The target is a Leucobacter protein containing a replicative helicase inhibitor G39P N-terminal domain, possibly shown here only in part: MKKSEVAKLLAIVSAFDHRRVAAEHVEAWAAVIGHLPFGDAEEAVRRHLQTSHEWLMPVHVVEGVAALRRERAWEPPVLTPEERQLCAAAGVPAEEFVERRDEPGWVDHLRGKWLGIEQ

The starting binder is a 121-residue nanobody: QVQLVESGGGSVQAGGSLRLSCAASGYISDDFVYAWFRQAPGKGDERVAVIASSLGLRNYADSVKGRFTISQDNAKNTVYLQMNSLKPEDTALYYCASFGVDEDGDFTENWGQGTQVTVSS

Co-folded model of the target and the binder:
């Protein structure tokens, strides 16, 4: 990220915890977080400010970005072969199935629709 | 530079309400973060509320949670502090600040002159 983007992050932090920010703080933070994408770093700061009372340090940004990257690499739970067949037959995207499979009666409704179409 | 002008202060009885305004002008970015601070007689500055609209975040001092609400109107470049259920302890000079980066990409902070709030028993 650019040095001006590091300064933007420090402006957010300063507004929330009232810390003083000078040019040497921007340089020090850039040395630790400057290689990270700004969007990821911004989200890591946002999450920290929502979830923690800890004084935000550059390491929290590094750790927060690592957590975001792990979340992106996460895949939906593997569907069983039966669940894949049901989605394909009913024309339901796997993402929708994962969101709705715990709704009472929804899966049973899909099975009825599948059997009705085939019969 | 950003210029900040507060208004809406005054005297009110305990339990009353006031709404403070902070009008921003000059160089303004949608990434700017705004805060309200107050200084009571004989006390240091207290951060009362903060709003970072670009992040969807607001935060409040414990002493004002549930009573005060910070908001922002981007069309008017104005930040508000709605103050309800006012107590004598809320008597202070209230002032707003902006935090962001200037046209050159350098960190900048700007402060208003303040508006007095007086809450009587």
């Amino acid at each position: 990220m650019k040095k001006s983007e590091v300064a933007k992050l420090l402006a957010i932090v300063s507004a929330f915890d009232h810390r003083r920010v000078a040019a040497e703080h921007v340089e020090a933070w850039a040395a630790v977080i400057g290689h990270l994408p700004f969007g990821d770093a911004e989200e890591a700061v946002r999450r920290h400010l929502q979830t923690s009372h800890e004084w935000l340090m550059p390491v929290h940004v590094v750790e927060g970005v690592a957590a975001l990257r792990r979340e992106r690499a996460w895949e939906p739970p593997v569907l069983t072969p039966e669940e894949r067949q049901l989605c394909a037959a009913a024309g339901v995207p796997a993402e929708e199935f994962v969101e709705r499979r715990d709704e009472p009666g929804w899966v049973d409704h899909l099975r009825g629709k599948w059997l009705g179409i085939e019969q | 530079q950003v210029q900040l002008v507060e208004s809406g202060g005054g005297s009110v009885q305990a339990g009353g309400s006031l709404r403070l305004s902070c009008a921003a002008s000059g160089y303004i970015s949608d990434d700017f973060v705004y805060a309200w601070f107050r200084q009571a007689p004989g006390k240091g500055d207290e951060r009362v509320a903060v709003i970072a609209s670009s992040l969807g975040l607001r935060n409040y001092a414990d002493s004002v949670k549930g009573r005060f609400t910070i908001s922002q109107d981007n069309a008017k470049n104005t930040v508000y502090l709605q103050m309800n259920s006012l107590k004598p302890e809320d008597t202070a000079l209230y002032y707003c600040a902006s935090f962001g980066v200037d046209e050159d990409g350098d960190f900048t902070e700007n402060w208003g002159q303040g508006t007095q709030v007086t809450v009587s028993s």

The site is largely helical, running from target S4 to D17 and taking in E42, R46, L49 and Q50, with H18 and V21 in a loop. The nanobody's CDR3 lies along the first stretch, CDR2 surrounds target F16, and CDR1 and the framework also reach the surface. Both chains are numbered sequentially, without an antibody numbering scheme. All structures and binding effects described here come from computation rather than measurement.

The first variant puts V50T into the starting design and is computed to be strongly unfavorable. Binder V50, in CDR2, rests against target A15 and F16, whereas the threonine version has no reliable bound position. The two side chains are nearly the same shape, so the likely cost is a hydroxyl replacing a methyl against a nonpolar surface.

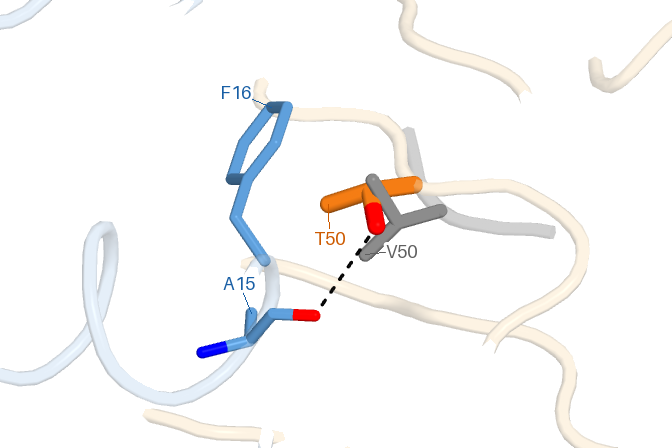
V50T beside target A15 and F16, with the old side chain gray, the new one orange and target residues blue. These views use one predicted model apiece and draw its polar contacts as dashes; the text follows the consensus of the predictions, so the two can differ.

G100M, in CDR3, is expected to give a much weaker binder. The glycine only grazes target A11, and with methionine the model cannot settle on a complex. There may be no room for a side chain, or the loop may need glycine's backbone freedom.

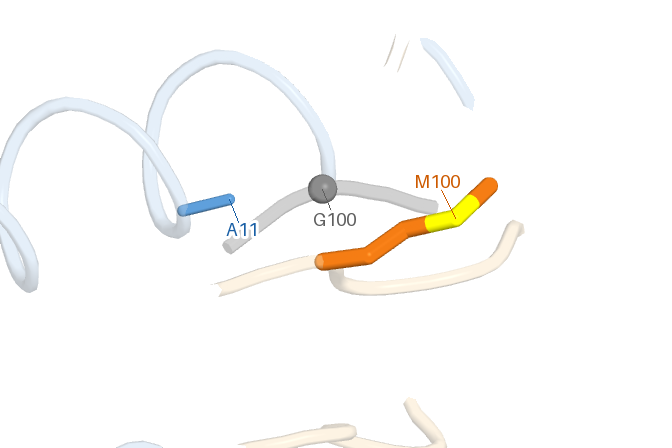
G100M with target A11.

With F107E, the nanobody is far less likely to bind, by the model. This CDR3 phenylalanine covers target A11, S14 and V21, and the variant has no dependable docking. Glutamate probably fails because it trades a broad nonpolar face for a charge that is costly to bury.

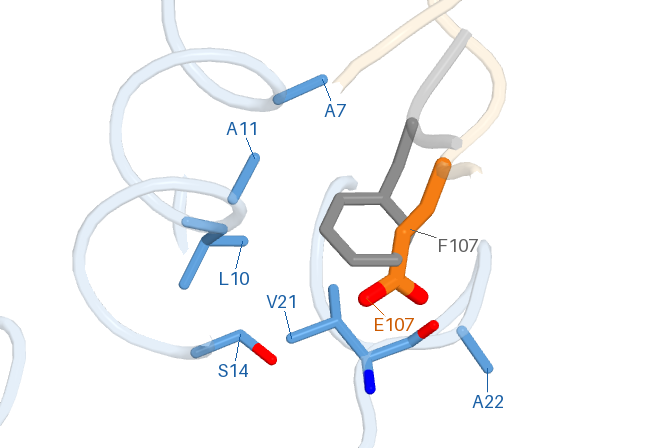
F107E among target A7, L10, A11, S14, V21 and A22.

G105L is predicted to be severely damaging. Binder G105, also in CDR3, brushes target S4 and A7, and leucine leaves the placement uncertain. Such light contact explains little, though a bulky side chain could crowd the helix or reshape the loop.

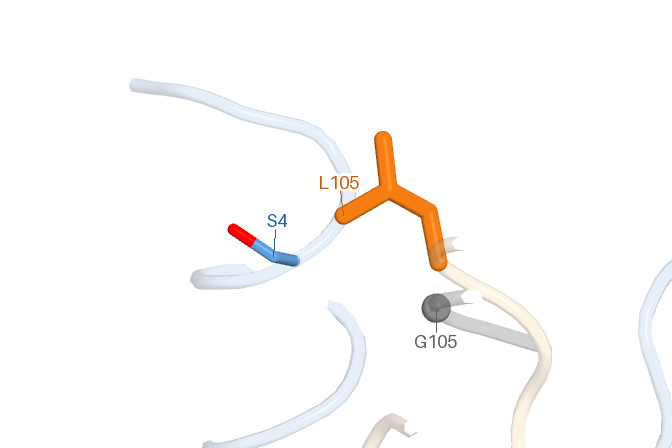
G105L near target S4.

G100Q is computed to be highly unfavorable. The glycine's faint contact with target A11 again gives way to an unresolved complex. Since polar glutamine fares like nonpolar methionine, size or backbone geometry seems to matter more than polarity.

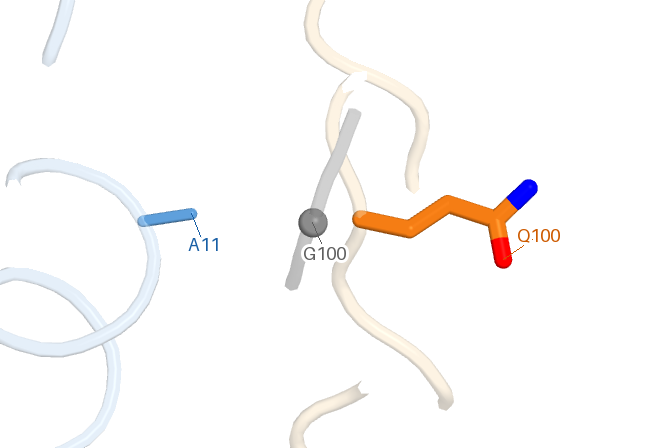
G100Q with target A11.

For F99K, the expectation is a far weaker binder. The CDR3 ring lies over target A11 and A15, and the lysine variant finds no convincing fit. Alanines leave a flat, nonpolar patch on a helix, which plausibly suits a ring better than a flexible, charged chain.

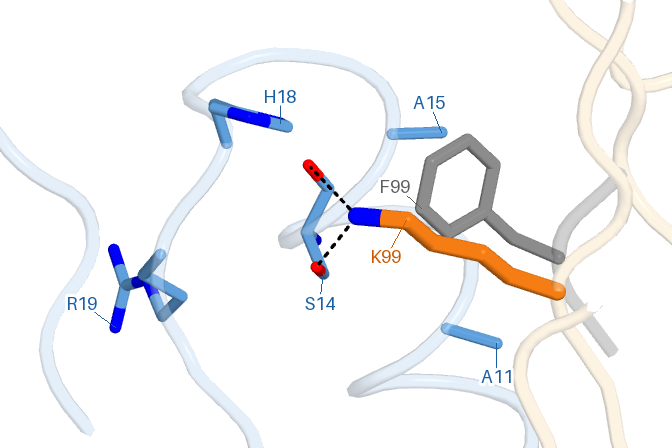
F99K with target A11, S14, A15, H18 and R19.

F99G makes binding much less likely, by the model. Nothing replaces the ring over target A11 and A15, and the complex becomes uncertain. No charge is introduced here, which suggests that losing the ring is costly in itself, perhaps along with a looser loop.

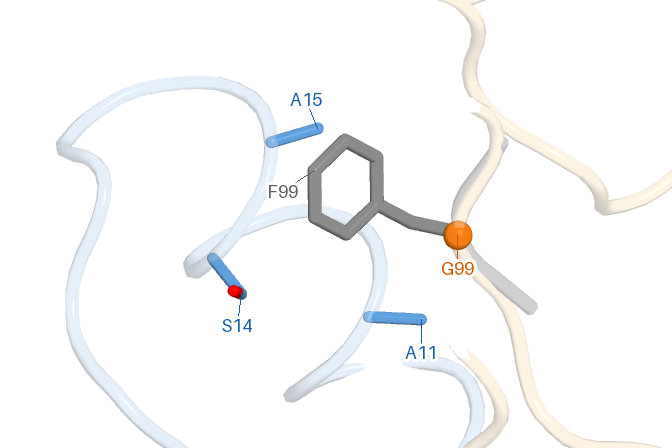
F99G laid onto the earlier design's pose, with target A11, S14 and A15.

G105P is predicted to do heavy damage. The glycine's light touch on target S4 and A7 is not succeeded by any well-defined arrangement. Proline restricts the backbone, so the loop may need a conformation that glycine adopts more easily.

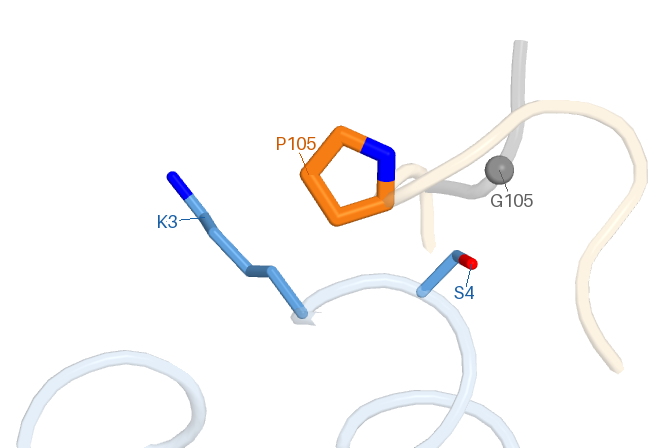
G105P laid onto the earlier design's pose, near target K3 and S4.

L57N, in CDR2, is computed to be very unfavorable. The leucine nestles among target F16, R46, L49 and Q50, while asparagine yields no trustworthy complex. Although R46 and Q50 have polar tips, their carbon stems can join F16 and L49 in a greasy surface that probably suits an amide poorly.

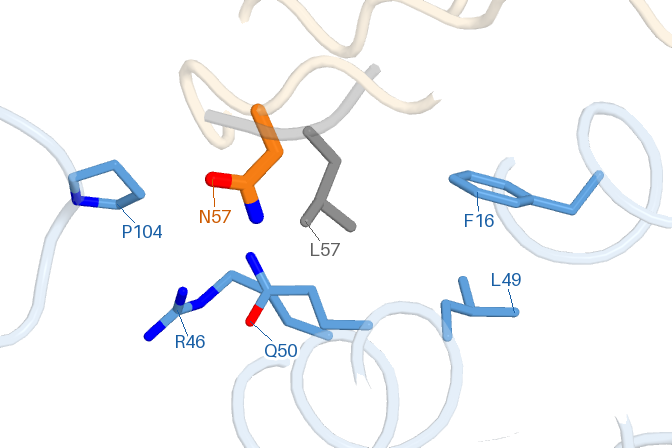
L57N with target F16, R46, L49, Q50 and P104.

G105K is expected to bind far more weakly. The model again loses the arrangement that brings this position close to target S4 and A7. Nonpolar, rigid and charged replacements have all fared alike, pointing to a need for glycine's smallness or flexibility.

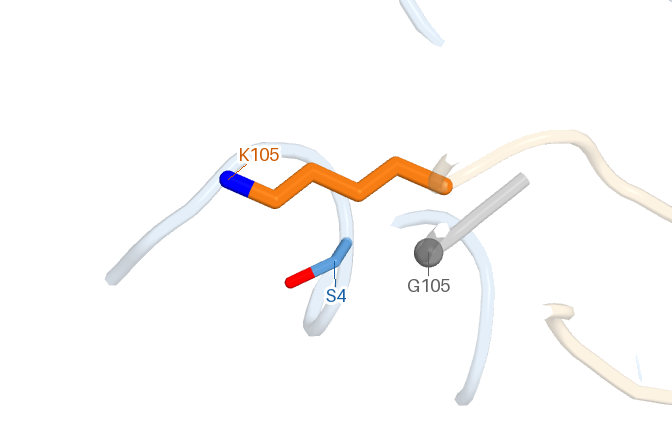
G105K near target S4.

The prediction for F107D is severe damage. Aspartate offers little to replace the ring across target A11, S14 and V21, and no clear binding geometry emerges. Both acids suggest that this patch needs nonpolar cover, though they cannot separate the lost ring from the added charge.

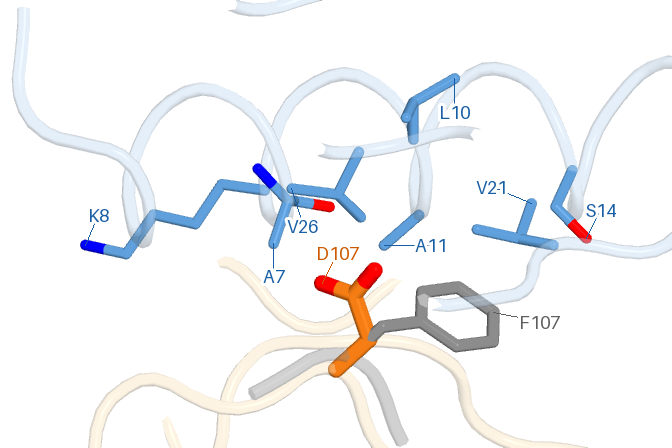
F107D laid onto the earlier design's pose, with target A7, K8, L10, A11, S14, V21 and V26.

N59Q is predicted to be advantageous. This CDR2 position leans on target F16 both before and after the mutation. Glutamine's extra methylene may let it sit more comfortably against the ring, but the unchanged partner does not establish a cause. This variant replaces the starting design as the current lead.

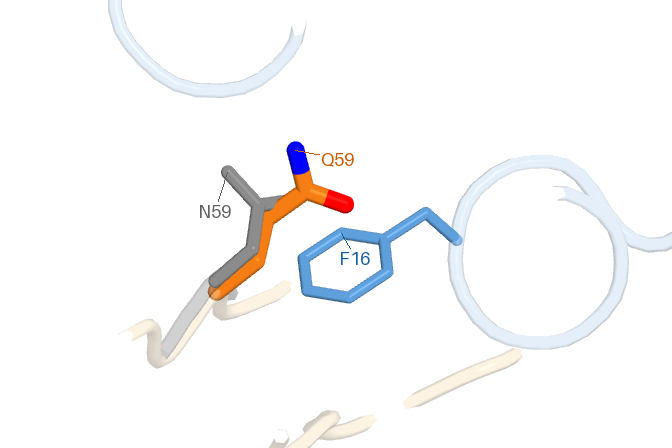
N59Q against target F16.

S54N, made on the current lead, is expected to be a stronger binder. The CDR2 serine has no consistent target contact, while asparagine just reaches target E42. Elsewhere, binder framework residue R47 gains a hydrogen bond to the backbone of target A15, in addition to its bond to that of F16. The benefit may therefore come indirectly, from a small change in how the nanobody sits. The current lead now carries N59Q and S54N.

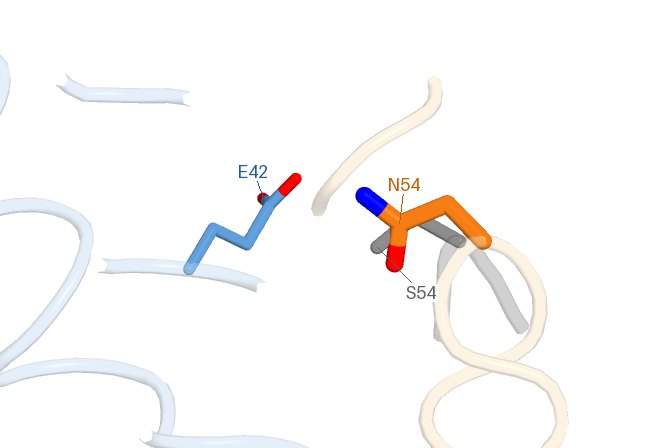
S54N near target E42.

D31N leaves the nanobody much less likely to bind, by the model. Binder D31, in CDR1, lies against target K8 and forms a salt bridge with it, whereas the asparagine variant cannot be placed reliably. The mutation keeps the size and removes the charge, so the ion pair is probably what matters.

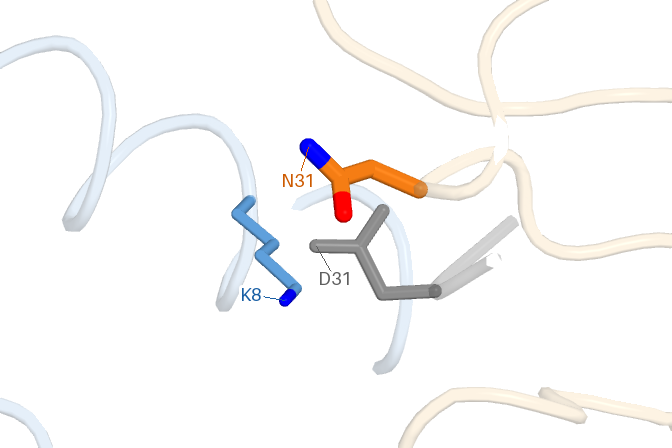
D31N opposite target K8.

F99S is computed to be strongly unfavorable relative to the current lead. Serine is too short to cover target A11 and A15 as the ring does, and the docking becomes doubtful. Together with lysine and glycine, it suggests a need for a broad contact surface here.

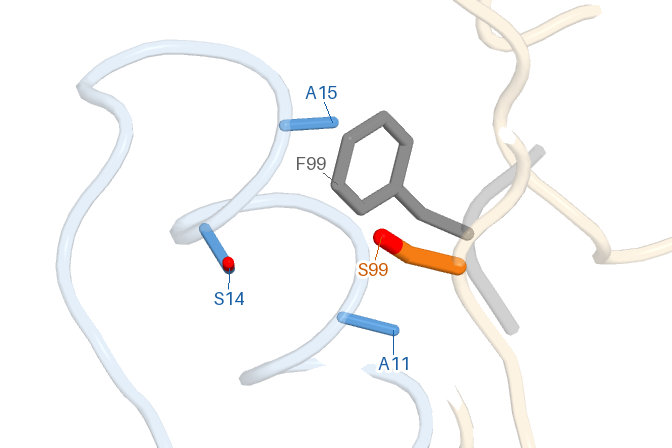
F99S with target A11, S14 and A15.

With L57T, a much weaker binder is expected. Leucine's fit among target F16, R46, L49 and Q50 gives way to an unsettled complex. Threonine, like asparagine, is smaller and more polar, and presumably cannot fill that space well.

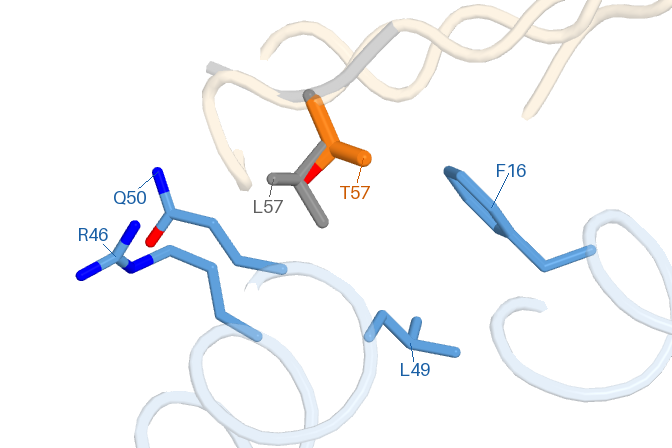
L57T laid onto the earlier design's pose, with target F16, R46, L49 and Q50.

F99Y is computed to be favorable. Tyrosine keeps the ring on target A11 and A15 and extends the contact to S14. Unlike the earlier replacements, it preserves the aromatic face, and the extra reach may explain the gain, although no hydrogen bond is evident for its hydroxyl. F99Y joins N59Q and S54N in the current lead.

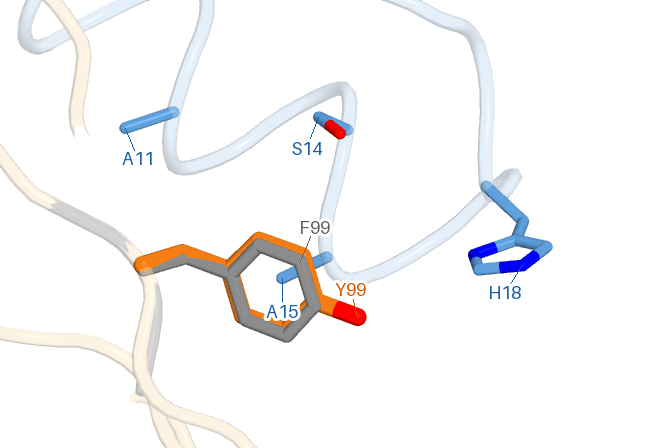
F99Y with target A11, S14, A15 and H18.

L57M is predicted to be tolerated, with essentially no change. Methionine meets the same target residues as leucine: F16, R46, L49 and Q50. Given the asparagine and threonine results, the position seems to need nonpolar bulk more than an exact shape. The current lead keeps leucine.

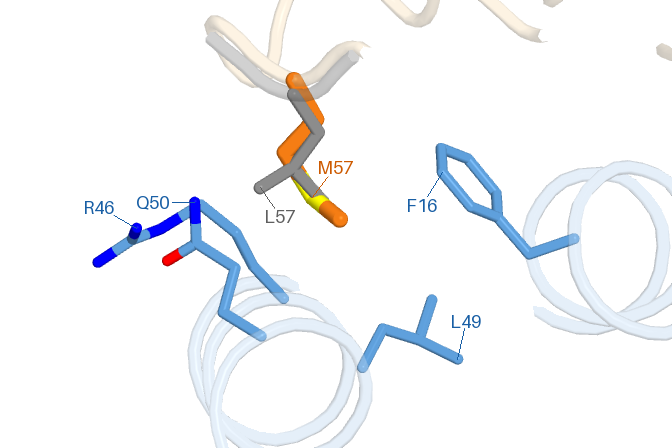
L57M among target F16, R46, L49 and Q50.

The best design overall carries S54N, N59Q and F99Y. It is expected to be a much stronger binder than the starting nanobody, and its interface is modelled with confidence: QVQLVESGGGSVQAGGSLRLSCAASGYISDDFVYAWFRQAPGKGDERVAVIASNLGLRQYADSVKGRFTISQDNAKNTVYLQMNSLKPEDTALYYCASYGVDEDGDFTENWGQGTQVTVSS

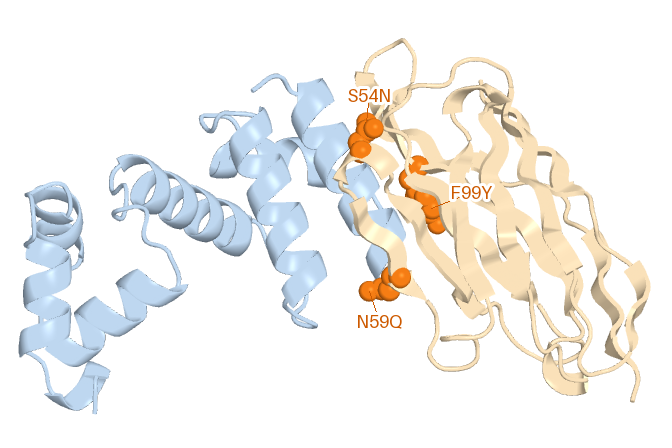
The whole final complex, with the target pale blue, the binder pale orange and the side chains that differ from the start as orange spheres.

For this target, the predictions favor nonpolar cover of the helix face from A11 to F16, with polar contacts around it. On the binder, they favor aromatic rings at 99 and 107, with tyrosine preferred at 99, along with valine at 50 and leucine or methionine at 57. They also favor a negative charge at 31 opposite target K8, glutamine at 59 beside target F16, and asparagine at 54 near target E42. Binder V33, F37, R47, A52, L55 and V101 contribute contacts as well, but remain untested.

The changes to avoid, by the model, are a hydroxyl at 50, short polar side chains at 57, small or charged residues at 99, acids at 107 and loss of the charge at 31. Binder G100 and G105 are best left as glycines despite their slight contact with the target. Every predicted gain comes from a conservative mutation that adds a little reach while keeping the side chain's character.